Tuning a minibinder against a bacterial surface antigen domain

The target is a bacterial surface antigen (D15) domain-containing protein from Pseudomonadales: MDVLHASALAKGLYTIFDNHRFLGRLQAGGVATNSFEDVPPSLRFFAGGDQSVRGYGYETLSPENENGVPVGGRFLLVGSVEYQYQFADQWRAALFVDHGNAVNDLFDPLATGAGIGLRWISPVGPLRLDVAKGLNPEFGGGWRIHFSMGPEL

The starting binder has 88 residues: DDIDKIIIILIKIIIIILSKETGNDELAKALEKFIDLLEDLLELQKESKDSSDSEEYKEEMKKIQKEFQKVFKELKKELNKVNEELDK

Predicted complex (target, then binder):
């Protein structure tokens, strides 16, 4: 079995007038092989979760087997745009839209999540708290609370 | 400052309500531990402003950071359980 696995991630941050911040994220990946069914799941793509598409469970966005279990996709495409407003010295409010999926066909539907969040520049580093709605119930979208720590993007 | 405390209090209230509505008492406990550790860290940084190189400061900072990682993981785990309840 011959397998070629590749992915790329691009992130951008732009601050306007000191208190308006725009963030963008784009992630894409693919597996090229002569036998996809033999590709281990560890080399396949999954989407969903707090650094992917918010409003969906971690790694729940992918093609599913006959039992409805995520098995991983041939391709990954995830995009995100986020606007932040600094309303206090260490605090930002956030508004975001995430759009993506892991799919076997590049024309397969993508999932959308949208939400609001709070960003805190804390003594232990940047903290992020998000409330998101997955807008596609067919992909298991619902209300989710995401909590994460670390640099923006 | 006073804005920081107000926002933290509001977050505490929201998490307590969420913990009660989902029946996850451990979420509220994990949040209290997390906030207590942040307050300890802030006090340590304030007290050590002129003596940040002392061995006592380094030991206490390591202790707080180690406990913080445990509590952060616990808080995230409990929040994931709340998400599972929200999906029902």
């Amino acid at each position: 079995m011959d397998v070629l696995h590749a992915s790329a991630l691009a992130k951008g941050l732009y601050t306007i007038f000191d208190n308006h911040r725009f963030l963008g994220r784009l992630q894409a990946g693919g597996v090229a092989t002569n036998s996809f069914e033999d590709v281990p799941p560890s080399l396949r793509f999954f989407a969903g979760g707090d650094q992917s598409v918010r409003g969906y469970g971690y790694e729940t966005l992918s093609p599913e087997n006959e039992n409805g279990v995520p098995v991983g996709g041939r391709f990954l495409l995830v995009g995100s745009v986020e606007y932040q407003y600094q309303f206090a010295d260490q605090w930002r409010a956030a508004l975001f839209v995430d759009h993506g999926n892991a799919v076997n066909d590049l024309f397969d539907p993508l999932a959308t999540g949208a939400g609001i969040g709070l960003r805190w520049i804390s003594p232990v580093g940047p903290l992020r708290l998000d409330v998101a709605k997955g807008l596609n119930p067919e992909f298991g979208g619902g209300w989710r609370i995401h909590f994460s720590m670390g640099p923006e993007l | 400052d006073d804005i920081d405390k107000i926002i933290i209090i509001l977050i505490k209230i929201i998490i307590i309500i969420l913990s009660k509505e989902t029946g996850n008492d451990e979420l509220a406990k994990a949040l209290e531990k997390f906030i207590d550790l942040l307050e300890d860290l802030l006090e340590l940084q304030k007290e050590s402003k002129d003596s940040s190189d002392s061995e006592e400061y380094k030991e206490e900072m390591k202790k707080i950071q180690k406990e913080f990682q445990k509590v952060f993981k616990e808080l995230k785990k409990e929040l994931n359980k709340v998400n599972e309840e929200l999906d029902k």

The site lies mostly on the target's strands and is largely hydrophobic. Binder helix 1 rests on target F87, W91, L118 and W120. Helix 2 meets target W120, L127, F147 and the loop residues P123 and V124, while helix 3 follows the target from R144 to M149. All structures, and all verdicts on stronger, weaker or unchanged binding, come from computation rather than measurement.

Q: What does D to S at binder position 87 do?

A: The modelled interface holds steady, and the substitution is not kept. This helix 3 residue gives up a salt bridge with target R144 and only grazes W143 and R144. Binder E84 takes over the bridge, which may compensate.

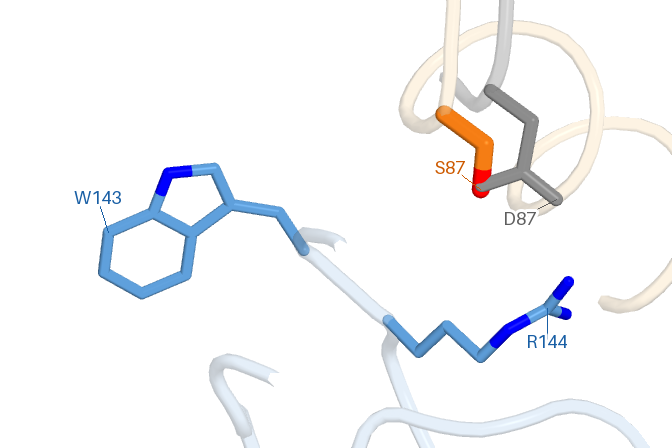
D to S at position 87 near target W143 and R144, with the old side chain gray, the new one orange and target residues blue. Throughout, dashed lines are the polar contacts of just the one model drawn; the text counts only contacts that most of the models share.

Q: How does F to R at position 72 fare?

A: The modelled interface deteriorates sharply. Binder F72, in helix 3, lies against target F147, S148 and M149, where a charge plausibly fits poorly. The candidate cannot be placed reliably, so its contacts are unknown.

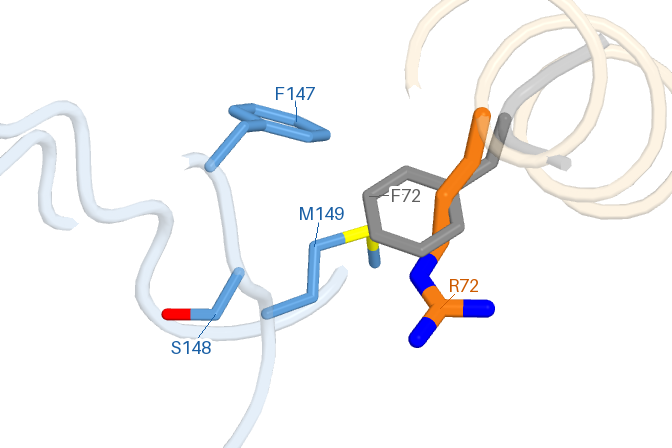
F to R at position 72, with target F147, S148 and M149.

Q: What about L to Y at position 75?

A: The modelled interface deteriorates. The helix 3 leucine touches target F147, and the tyrosine candidate has no dependable pose. Burying a hydroxyl here may be costly.

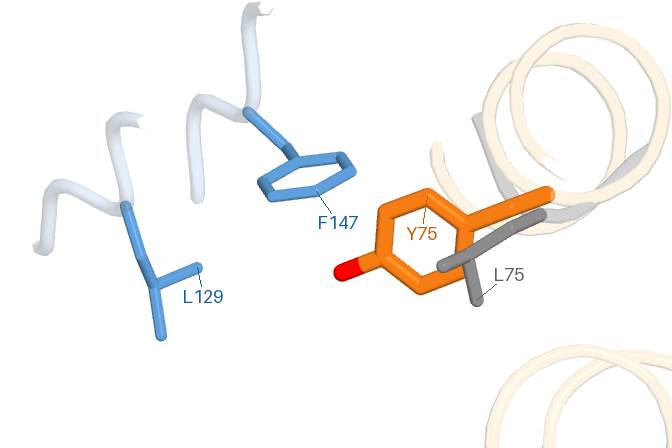
L to Y at position 75, with target L129 and F147.

Q: What follows from D to T at position 4?

A: The modelled interface improves, making this the best design so far. Like aspartate, threonine in helix 1 hydrogen-bonds to target W91, but it also nestles against W91 and W120. An uncharged side chain with a methyl group probably suits these rings better.

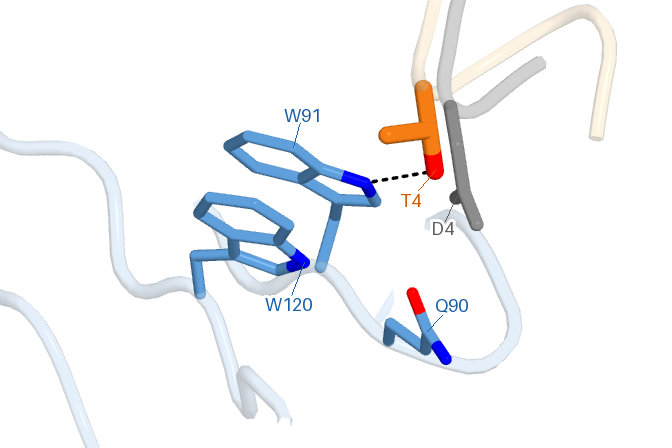
D to T at position 4, with target Q90, W91 and W120.

Q: With T4 carried forward, how do F to S at position 72 and L to A at position 75 fare?

A: The modelled interface deteriorates greatly. Both original residues touch target F147, with binder F72 also reaching S148 and M149. Shrinking both likely strips away hydrophobic cover, though no reliable pose is available to show it.

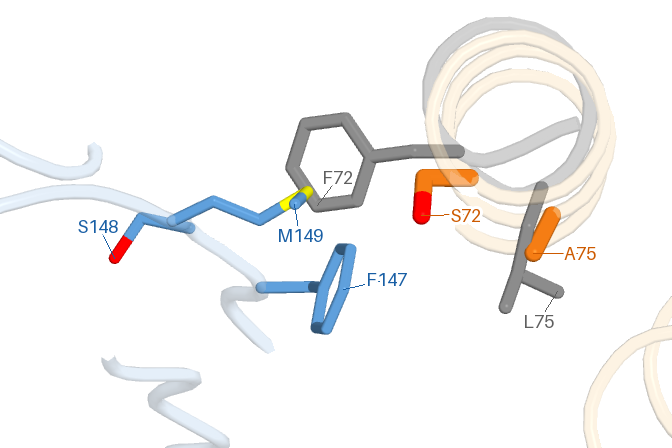
F to S at position 72 and L to A at position 75, with target F147, S148 and M149.

Q: What about L to F at position 38 with Q to N at position 45?

A: This helix 2 pair makes the modelled interface deteriorate. Binder F38 keeps target W120 and adds P123, while N45 loses glutamine's faint touch on P123. Binder T4 slips off W120, so the larger ring may disturb nearby packing, but neither substitution is tested alone.

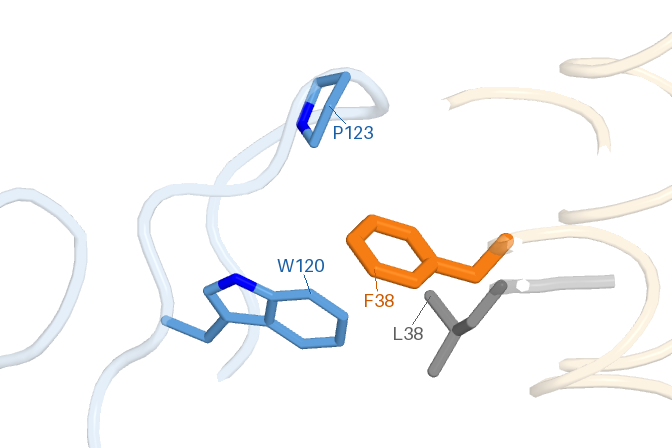
L to F at position 38, with target W120 and P123.

Q: What comes of I to F at position 7 with D to W at position 87?

A: The modelled interface deteriorates. Position 7, in helix 1, keeps target W91 but trades F87 for W120. Position 87 exchanges its salt bridge with target R144 for packing against W143 and I145. Binder I3 gains target W91, and binder F34 loses target L127. Either substitution could be responsible.

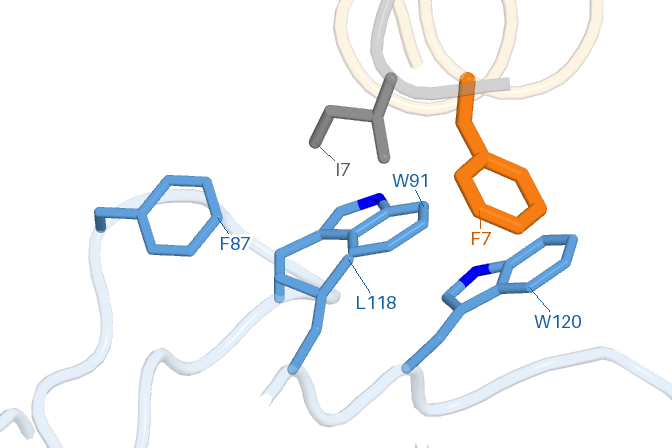
I to F at position 7, with target F87, W91, L118 and W120.

Q: And L to Y at position 38 with N to L at position 83?

A: Again the modelled interface deteriorates. Position 38 stays on target W120. In helix 3, L83 still touches target I145, but lacks asparagine's hydrogen bond to that backbone and its contact with R144. Binder D87 also loses its salt bridge. These losses may outweigh new packing of binder F72 on target L127 and binder K76 on target F147.

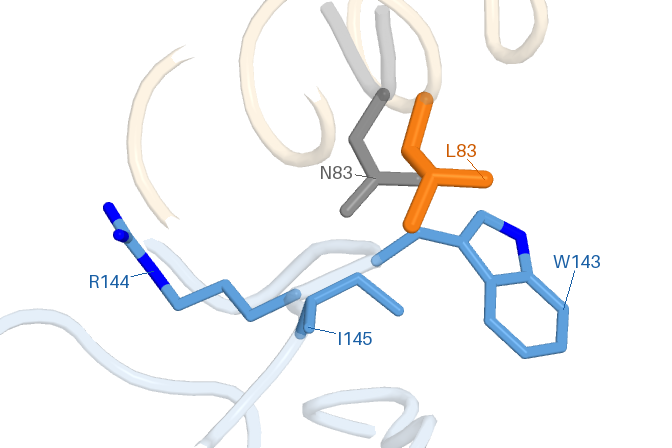
N to L at position 83, with target W143, R144 and I145 and the old binder laid onto the new pose.

Q: How do I to F at position 15 and L to F at position 75 fare?

A: The modelled interface improves, and both are kept. In helix 1, F15 reaches target L129, where isoleucine has no lasting contact. Binder F75 stays on target F147, offering a ring without tyrosine's hydroxyl. Binder I11 regains target L118, while binder F72 leaves target S148. Fuller hydrophobic packing is a plausible reason, with credit going to the pair.

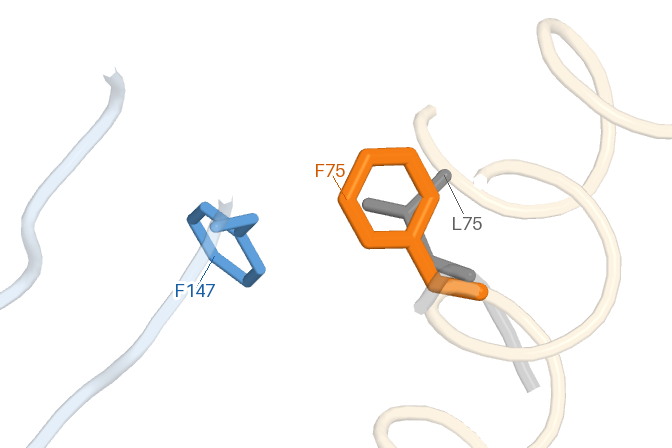
L to F at position 75, with target F147.

Q: What does K to M at position 76 do?

A: The modelled interface improves, so M76 joins the best design so far. The helix 3 lysine forms a salt bridge with target D50, hydrogen-bonds to the backbone of target F147 and leans on that residue. Methionine retains only the packing, suggesting that a nonpolar neighbour for F147 is worth more than those polar links.

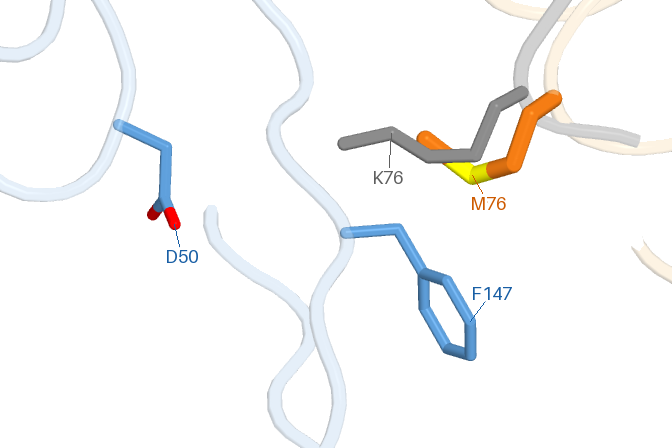
K to M at position 76, with target D50 and F147.

Q: In this background, what does D to S at position 87 do?

A: The modelled interface is essentially unchanged, and D87 stays. The salt bridge to target R144 disappears while binder N83 gains packing against target I145, perhaps an even trade.

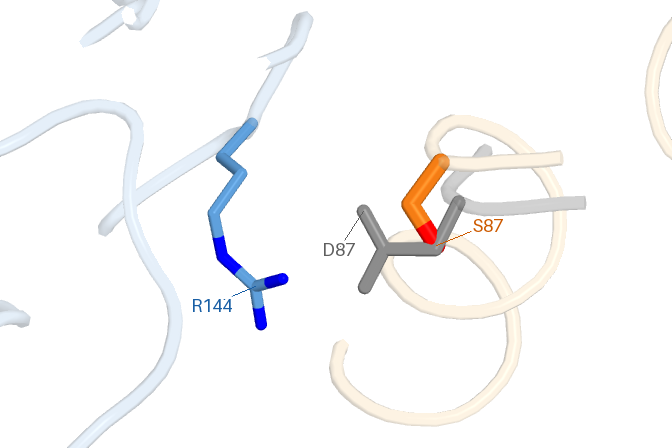
D to S at position 87, with target R144.

Q: What if L to D at position 42 accompanies D to S at position 87?

A: The modelled interface improves, and both carry forward. Position 42, in helix 2, still touches target P123, now joined by binder L41. Binder S87 again drops the salt bridge, and binder N83 gains target I145. Since S87 alone is neutral, D42 probably supplies the gain, perhaps by letting the helix settle against the loop.

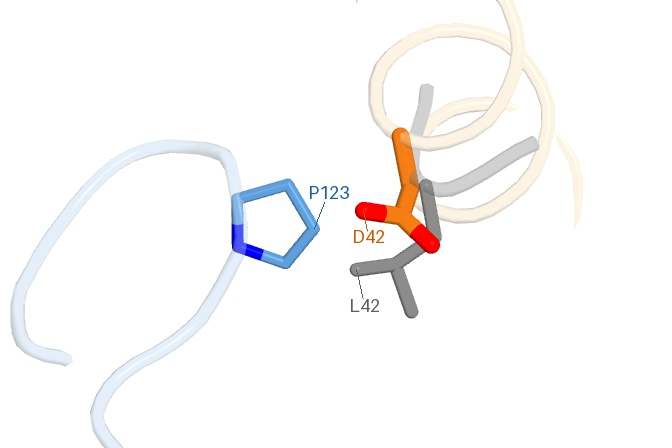
L to D at position 42, with target P123.

Q: How about I to V at position 16 with K to T at position 20?

A: The modelled interface stays level, and neither is adopted. These helix 1 positions make no consistent target contact before or after.

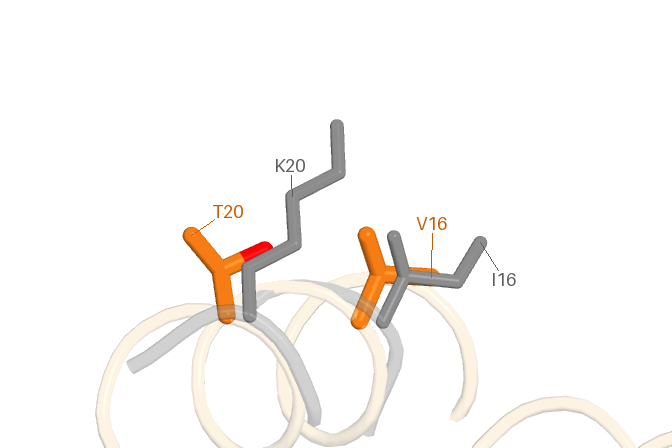
I to V at position 16 and K to T at position 20, with no target residue close enough to draw.

Q: What results from I to L at position 8 with S to M at position 19?

A: The modelled interface deteriorates severely. In helix 1, L8 keeps target W120 and adds W91, while position 19 has no stable contact either way. Binder I3, L18 and L41 lose target A88, I145 and V124, respectively. That hints at a shifted fit, but the contacts do not reveal which substitution causes it.

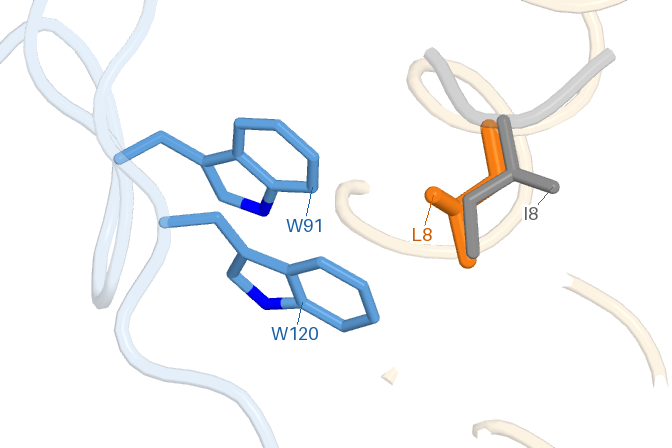
I to L at position 8, with target W91 and W120.

Q: What does A to K at position 30 do?

A: It leaves the modelled interface much as it is, and is not retained. Neither side chain at this helix 2 position engages the target steadily.

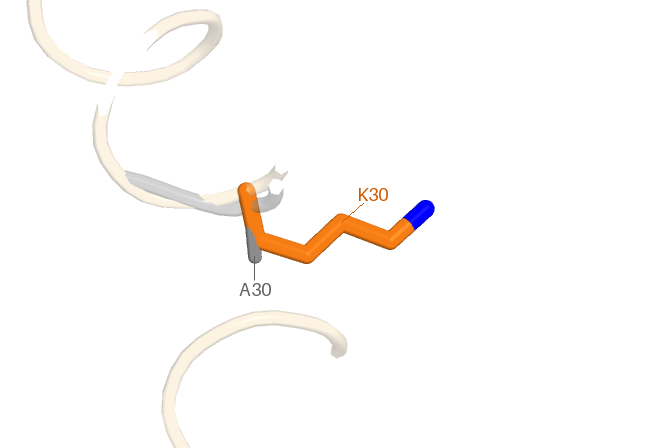
A to K at position 30, with no target residue close enough to draw.

Q: How does I to L at position 8 fare alongside F to R at position 72?

A: The modelled interface remains about the same, so the best design so far stands. Binder L8 again touches target W91 as well as W120. Binder R72 keeps target M149 but loses F147, and binder N83 loses its packing on target I145. Binder F75 and M76 may now cover F147 well enough to tolerate arginine, although help from L8 cannot be excluded. The result also shows that L8 is not always damaging.

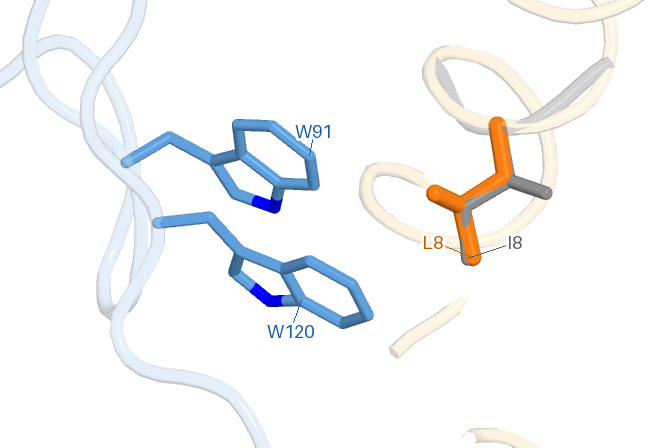
I to L at position 8, with target W91 and W120.

The best design overall carries T4, F15, D42, F75, M76 and S87, and its confidently modelled interface improves greatly on the start: DDITKIIIILIKIIFIILSKETGNDELAKALEKFIDLLEDLDELQKESKDSSDSEEYKEEMKKIQKEFQKVFKEFMKELNKVNEELSK

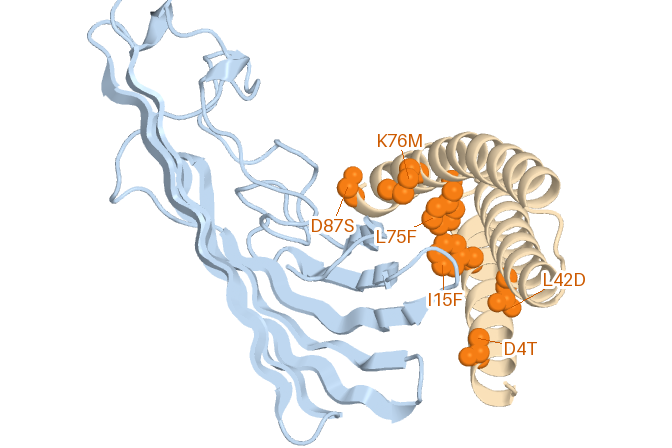
The whole final complex, with the target pale blue, the binder pale orange and side chains that differ from the start as orange spheres.

The predictions favor broad hydrophobic cover of this target's strands. In helix 1, that means a small, uncharged hydrogen-bonding residue, T4, beside target Q90, W91 and W120, and aliphatic I7, I8 and I11 across target F87, W91, L118 and W120. Aromatic F15 and F75 are favored as a pair, meeting target L129 and F147. Binder F34, F68, F72 and M76 add nonpolar cover around target F147 and M149. Binder L38, L41 and D42 hold the target loop at P123 and V124, and binder N83 offers an amide to the backbone of target I145. A salt bridge from position 87 appears dispensable.

The predictions disfavor tyrosine at binder position 75, shrinking 72 and 75 together, and arginine at 72 in the starting background. They also disfavor L8 with M19, and the candidates bearing aromatics at 7 or 38 or leucine at 83, though those warnings rest on paired substitutions.